The target is a bacterial mRNA interferase, or possibly one domain of it: MFKRGSVYLAKTRPVLIIQTDLLNATQHTTVTILPLTTQLIDNSYPLRYRLKKREKLQQTSEILCDQIRTIDINRLATQAIATLTQQELYEVEEQVKILLDFS

The starting design is a 74-residue minibinder: NELVEKLEPLYRRQYNRSMRALKREMKKKAKAGDKNGAAILKALESLDPEETFRDDFEILLDFLDEDEIKARVQ

Folding the sequences together gives this model.
Amino acid sequence: MFKRGSVYLAKTRPVLIIQTDLLNATQHTTVTILPLTTQLIDNSYPLRYRLKKREKLQQTSEILCDQIRTIDINRLATQAIATLTQQELYEVEEQVKILLDFS
Amino acid sequence: NELVEKLEPLYRRQYNRSMRALKREMKKKAKAGDKNGAAILKALESLDPEETFRDDFEILLDFLDEDEIKARVQ
Repeated sequence: MFKRGSVYLAKTRPVLIIQTDLLNATQHTTVTILPLTTQLIDNSYPLRYRLKKREKLQQTSEILCDQIRTIDINRLATQAIATLTQQELYEVEEQVKILLDFS
Repeated sequence: NELVEKLEPLYRRQYNRSMRALKREMKKKAKAGDKNGAAILKALESLDPEETFRDDFEILLDFLDEDEIKARVQ
């Protein structure tokens, strides 16, 4: 099962799943994600969130919080390569809320 | 590949227009006291234009198949 808050490879591009696990558990055919990049840009809040390397994510990366995409679930590798902490996921969510104009 | 080479200048033109318009709108919001607009403007001004375009184009290509590229270049 794909998990909200975990990073997967979409081919060679790491992506963070932000879709609710309620949908992920039902084998929903699409998944909503944010892409990651290894191009690091200081002072890019709220557009980007810097995620330190961990697990199989071997380079410090930035999550592109304004580049929300829904993709076919078949584009994702089945194993997560990294997982955000609850605090990290919360911080990403707050940046997405700013970019979607959610209060 | 030939399709990607045809797509790049088309996407660069769209990207440049979009970035100019976005910066203009965020400048208006910042002058009006919108704190989110000011933060987004500061972030946009921190971006390296060529490196950011390169990343954006590569990410775009990661999520397009060949038929979608063909449609965009025609």

The binder's second helix lies against a largely nonpolar patch formed by target Pro46, Leu47, Ile98 and Leu99, and the loop after it rests on target Ile41. Its third helix crosses a more polar surface that includes target Arg13, Thr37, Gln39 and Gln67. Every substitution below is made in the binder, and each variant is built from and compared with the best design so far. All structures and binding outcomes here are computed predictions, not measurements.

## Variant 1

What do Glu51→Leu and Asp55→Gln, both in the third helix, do to predicted binding?

Result: The variant ranks about the same, and the starting design stays. Glu51 only grazes target Gln39, whereas leucine rests against it and target Ile41. Gln55 trades a hydrogen bond to target Thr37 for bonds to target Gln39 and Arg48. The gains and losses may cancel.

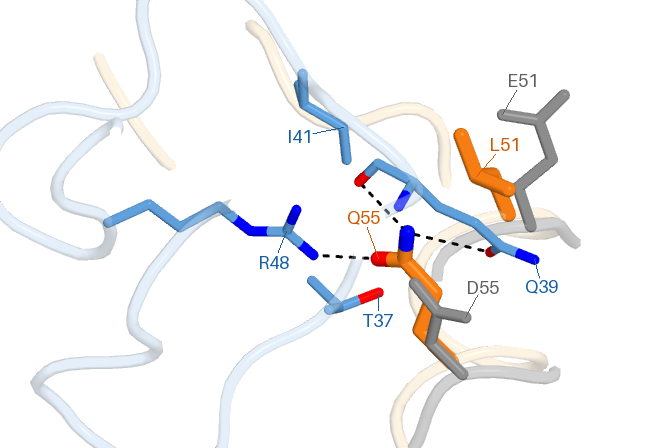
Glu51→Leu and Asp55→Gln beside target Thr37, Gln39, Ile41 and Arg48, with old side chains gray, new ones orange and target residues blue. These views use one predicted model apiece and draw its polar contacts as dashes; the description keeps to bonds found in a majority of the models.

## Variant 2

How does the design fare with Tyr11→Met in the first helix and Glu58→Gln in the third?

Result: The pair is predicted to strengthen binding and is carried forward. Position 11 has no lasting contact with the target, and position 58 only brushes target Arg13, both before and after. The contacts do not explain the gain, and neither substitution can be credited alone.

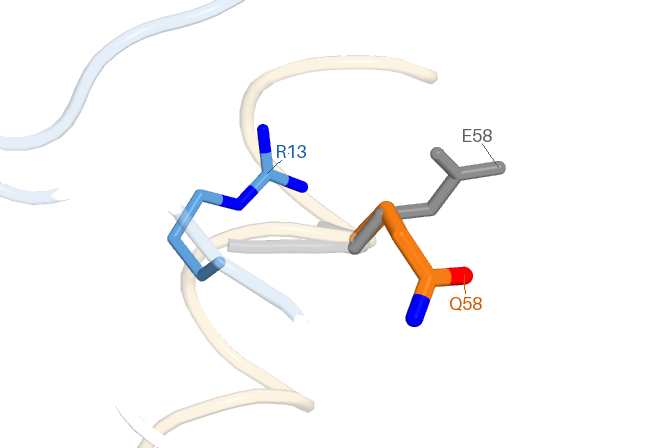
Glu58→Gln near target Arg13.

## Variant 3

What follows from Leu3→Tyr in the first helix together with Leu60→Glu in the third?

Result: This variant ranks higher, and both substitutions are kept. Leu60 hardly meets target Arg69, but the negatively charged glutamate forms a salt bridge with it. Position 3 makes no steady contact either way, so the bridge is the likelier cause, though it is not tested alone.

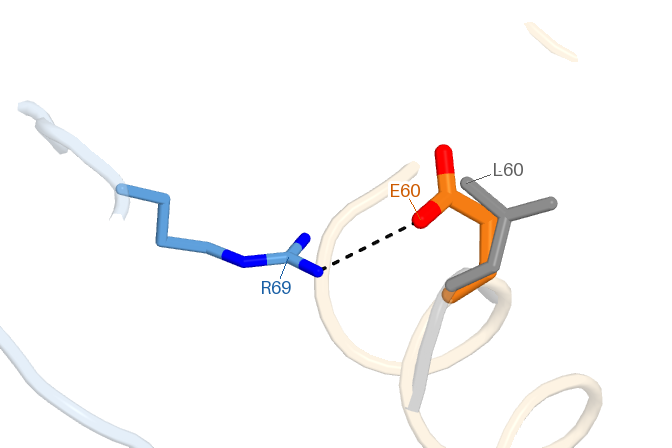
Leu60→Glu beside target Arg69.

## Variant 4

Does Leu22→Arg, in the first helix, change the ranking?

Result: It is expected to enhance affinity and joins the best design so far. Leucine has no stable target contact, while the long, positive arginine reaches target Asp66 and forms a salt bridge. This probably helps by giving the first helix its own hold on the target.

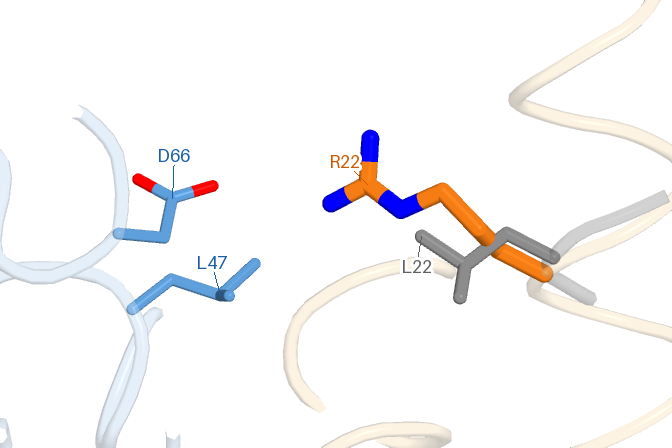
Leu22→Arg with target Leu47 and Asp66.

## Variant 5

What happens with Asn36→His in the second helix and Thr52→Arg in the third?

Result: The variant ranks far lower and is dropped. Histidine lies against target Ile98, as asparagine does. Thr52 lightly touches target Gln39, Ile41 and Arg48; arginine bridges to target Asp66 but puts its positive charge close to Arg48. Repulsion or crowding may outweigh that bridge and a new one between binder Asp55 and target Arg48, although His36 could also contribute.

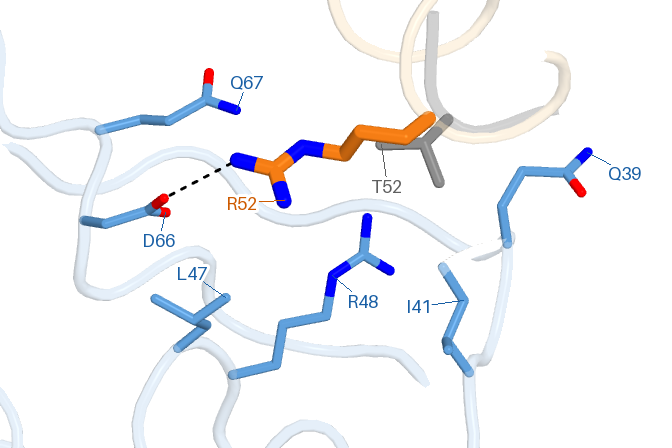
Thr52→Arg among target Gln39, Ile41, Arg48 and Asp66.

## Variant 6

How do the same positions respond to Asn36→Met and Thr52→Met?

Result: Binding is predicted to weaken greatly, so neither is kept. Met36 adds contact with target Pro46, and Met52 presses on target Ile41 and Arg48. Elsewhere, binder Ile40 loses target Leu99, and binder Ser46 no longer rests on target Asn43. Methionine is uncharged, which suggests that added bulk can shift the binder out of place.

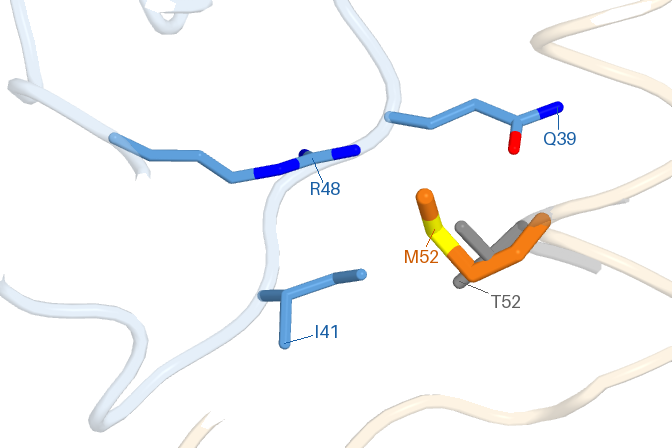
Thr52→Met beside target Gln39, Ile41 and Arg48.

## Variant 7

What is the effect of Glu51→Asp, which shortens an acidic side chain in the third helix?

Result: Expected affinity is essentially unchanged, and Glu51 stays. In the best design so far, this residue has a backbone hydrogen bond to target Gln39, and aspartate preserves it. A bond made through the backbone should depend little on side-chain length.

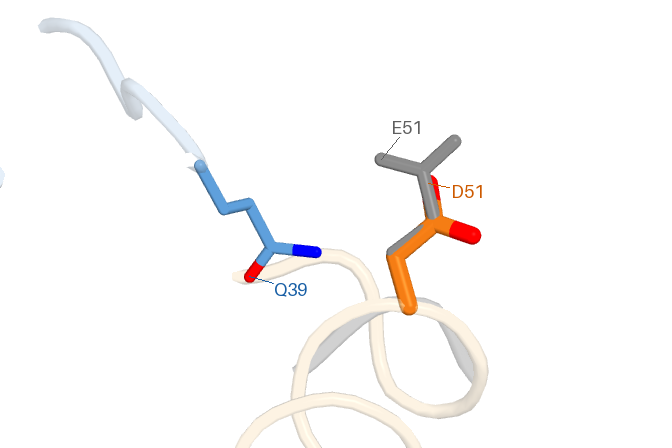
Glu51→Asp next to target Gln39.

## Variant 8

Where does Ala39→Lys, in the second helix, leave the design?

Result: It ranks about level, so alanine remains. Both residues only skim target Tyr45 and Pro46. The flexible lysine may extend toward solvent, where it would neither help nor interfere.

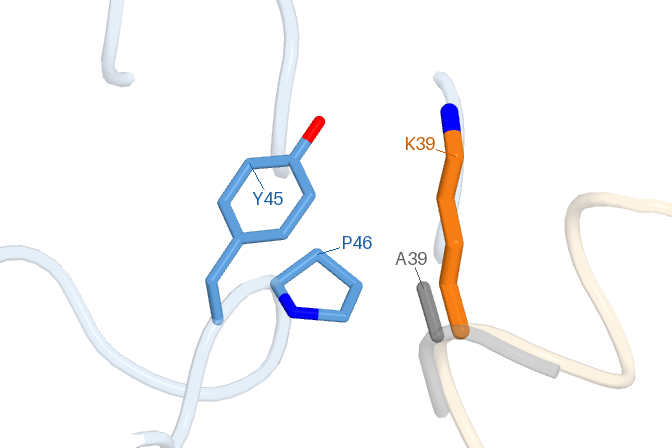
Ala39→Lys near target Tyr45 and Pro46.

## Variant 9

What does Leu47→Val do in the binder's loop between the second and third helices?

Result: The variant is expected to be a weaker binder and is set aside. Both side chains contact target Ile41, so no lost partner explains the drop. The shorter valine, branched close to the backbone, may cover this nonpolar spot less well.

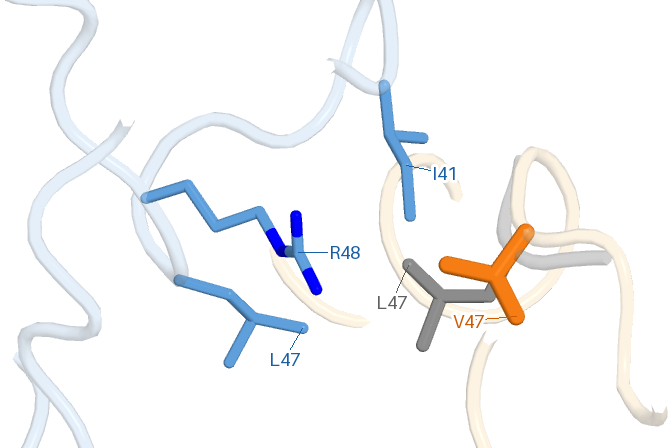
Binder Leu47→Val with target Ile41, Leu47 and Arg48.

## Variant 10

How does Glu51→Asp fare when joined by Tyr15→Phe in the first helix?

Result: Predicted binding holds steady, and neither is adopted. The backbone hydrogen bond to target Gln39 again survives. Neither aromatic ring at position 15 has a consistent target contact, so the tyrosine hydroxyl appears dispensable.

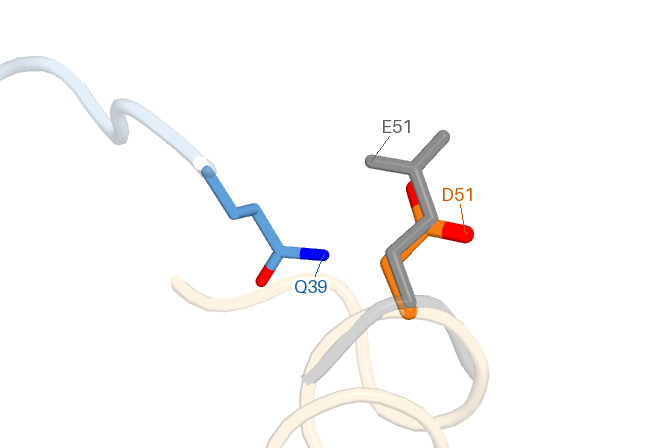
Glu51→Asp beside target Gln39.

## Variant 11

What comes of combining Ile59→Ser and Asp62→Glu in the third helix?

Result: The pair is expected to reduce affinity sharply and is discarded. Ile59 lies against target Arg13 and Pro35, while the small, polar serine keeps only Arg13. Glu62 gains hydrogen bonds to target Thr12 but gives up the salt bridge to target Arg13 and the backbone hydrogen bond to target Arg75. Binder Asp55 and Phe63 pick up Arg13 and Pro35 respectively, apparently without making up the loss. Either substitution could be responsible.

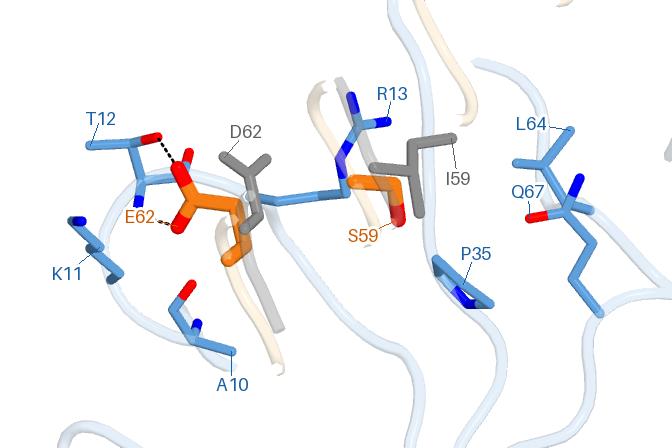
Ile59→Ser and Asp62→Glu with target Thr12, Arg13 and Pro35.

## Variant 12

How does Arg22→Met, in the first helix, compare with the best design so far?

Result: It ranks lower, and Arg22 is retained. The salt bridge to target Asp66 disappears, as does the backbone hydrogen bond between binder Asp62 and target Arg75. Like the original leucine, methionine finds no steady partner, which supports the idea that positive charge matters here.

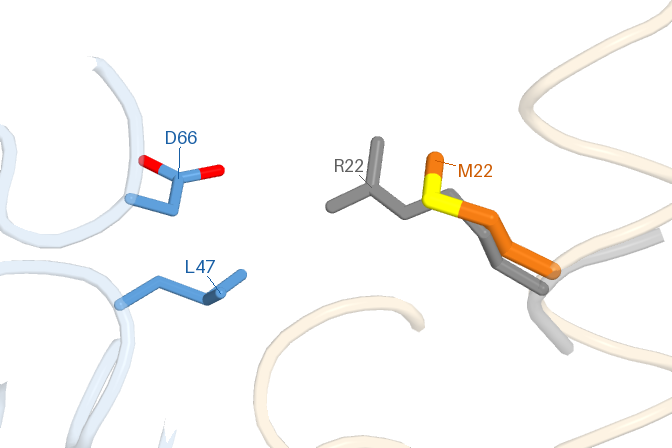
Arg22→Met near target Leu47 and Asp66.

## Variant 13

What happens when Asp55→Asn replaces an acid in the third helix with its amide?

Result: This is predicted to weaken binding, so aspartate stays. The hydrogen bond to target Thr37 and the contact with target Gln39 both persist. The negative charge may be useful near target Arg13 and Arg48. If so, the new contacts in variant 1 may have offset its removal there.

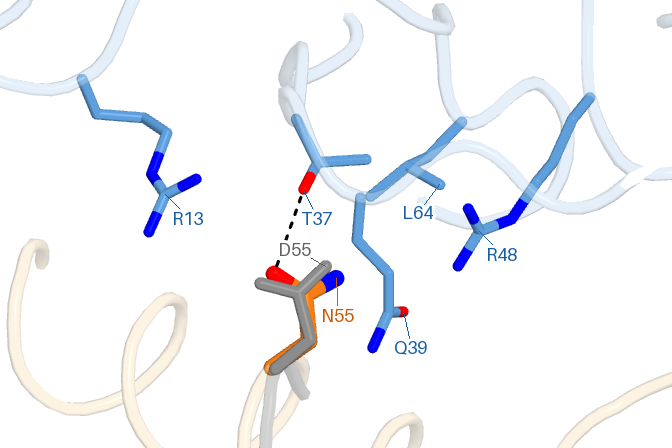
Asp55→Asn among target Arg13, Thr37, Gln39 and Arg48.

## Variant 14

What do Leu47→Ile in the binder's loop and Glu60→Leu in its third helix do together?

Result: A weaker binder is expected, and neither is carried forward. Isoleucine still contacts target Ile41, but Leu60 cannot form the salt bridge with target Arg69. That loss fits variant 3, although isoleucine branches like the valine of variant 9 and may share the blame.

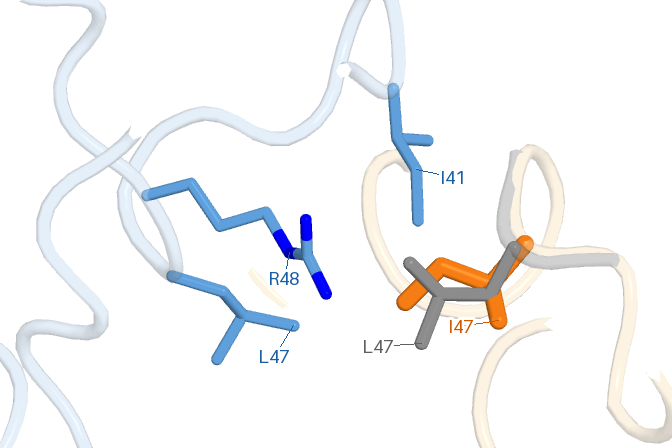
Binder Leu47→Ile beside target Ile41, Leu47 and Arg48.

## Variant 15

How does the design rank with Ala39→His in the second helix and Thr52→Tyr in the third?

Result: It ranks much lower and is not kept. Histidine settles against target Tyr45, while tyrosine leans on target Ile41 and Arg48 and hydrogen-bonds to target Asp66. As in variant 6, binder Ser46 loses its packing against target Asn43. A large residue at position 52 again looks costly, though it is never tested alone.

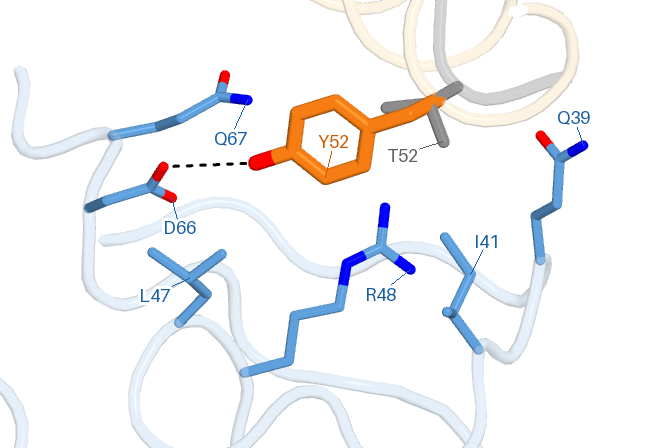
Thr52→Tyr with target Gln39, Ile41, Arg48 and Asp66.

## Variant 16

What is the outcome of Ala43→Gly and Ser46→Lys, both in the second helix?

Result: Little change in affinity is predicted, and the best design so far stands. Glycine loosens alanine's contact with target Ser44 and Leu47. Lysine still touches target Asn43 but lacks serine's hydrogen bond to its backbone. New contacts, from binder Ile40 to target Ile98 and from binder Leu47 to target Leu47, may compensate.

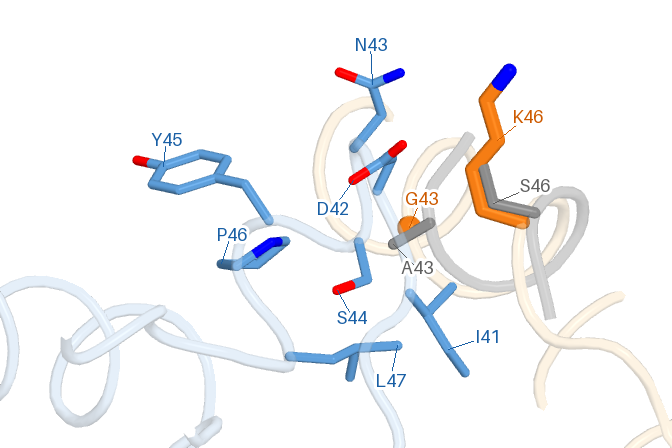
Ala43→Gly and Ser46→Lys along target Asn43, Ser44, Tyr45 and Leu47.

## Variant 17

How do Asn36→Tyr and Ile40→Met, also in the second helix, affect the prediction?

Result: They are expected to reduce affinity greatly and are rejected. Tyr36 keeps the contact with target Ile98, and Met40 keeps target Pro46 and Leu99 while adding target Leu47. These contacts leave the drop unexplained. Every variant that enlarges Asn36 ranks far lower, but each carries a second substitution.

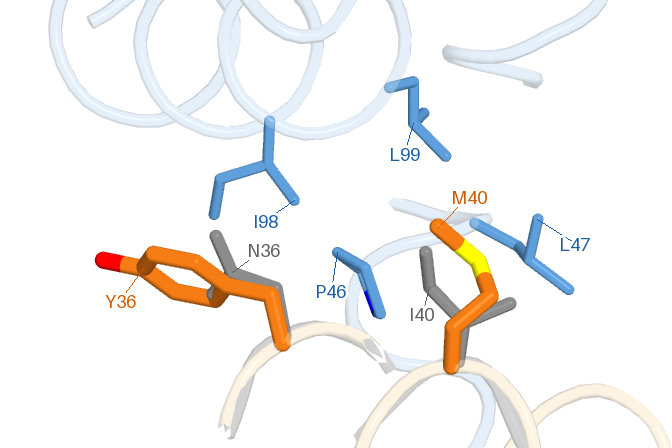
Asn36→Tyr and Ile40→Met against target Pro46, Leu47, Ile98 and Leu99.

## The final design and its lessons

The best design overall is variant 4: NEYVEKLEPLMRRQYNRSMRARKREMKKKAKAGDKNGAAILKALESLDPEETFRDDFQIELDFLDEDEIKARVQ

It carries Leu3→Tyr, Tyr11→Met, Leu22→Arg, Glu58→Gln and Leu60→Glu. It ranks far higher than the starting design, and its interface is predicted with confidence.

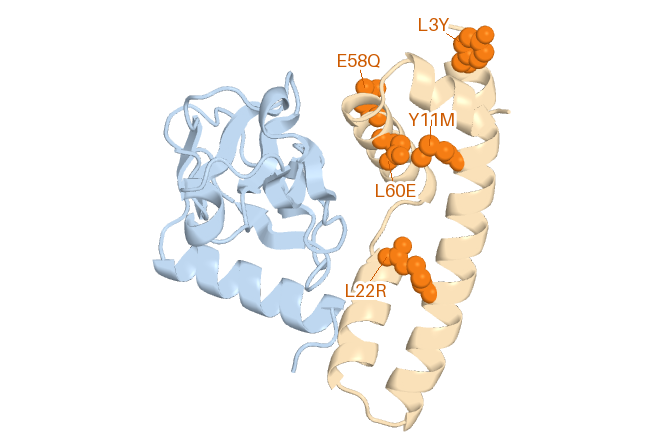
The final complex, with the target pale blue, the binder pale orange and side chains that differ from the start as orange spheres.

The predictions favor a binder that complements the target's charges. Binder Arg22 pairs with target Asp66, binder Glu60 with target Arg69, and binder Asp62 with target Arg13. Of these, only Arg22 is supported by single substitutions. At binder position 55, which hydrogen-bonds to target Thr37, aspartate is preferred to asparagine.

Nonpolar side chains carry much of the remaining modelled interface. Binder Ile40, Ala43 and Leu44 cover the patch around target Pro46 and Leu47, while binder Ile59 and Phe63 both lie against target Arg13. In the binder's loop, leucine at position 47 suits target Ile41 better than valine does. Binder positions 15, 39, 43, 46 and 51 tolerate at least some change.

The predictions argue against removing the charges at binder positions 22, 55 and 60, and against combining Ile59→Ser with Asp62→Glu. They also disfavor larger side chains in place of binder Asn36 and Thr52, though that evidence comes only from paired substitutions. Those bulkier variants gain contacts and still rank far lower, so extra contact alone is a poor guide to predicted affinity for this target.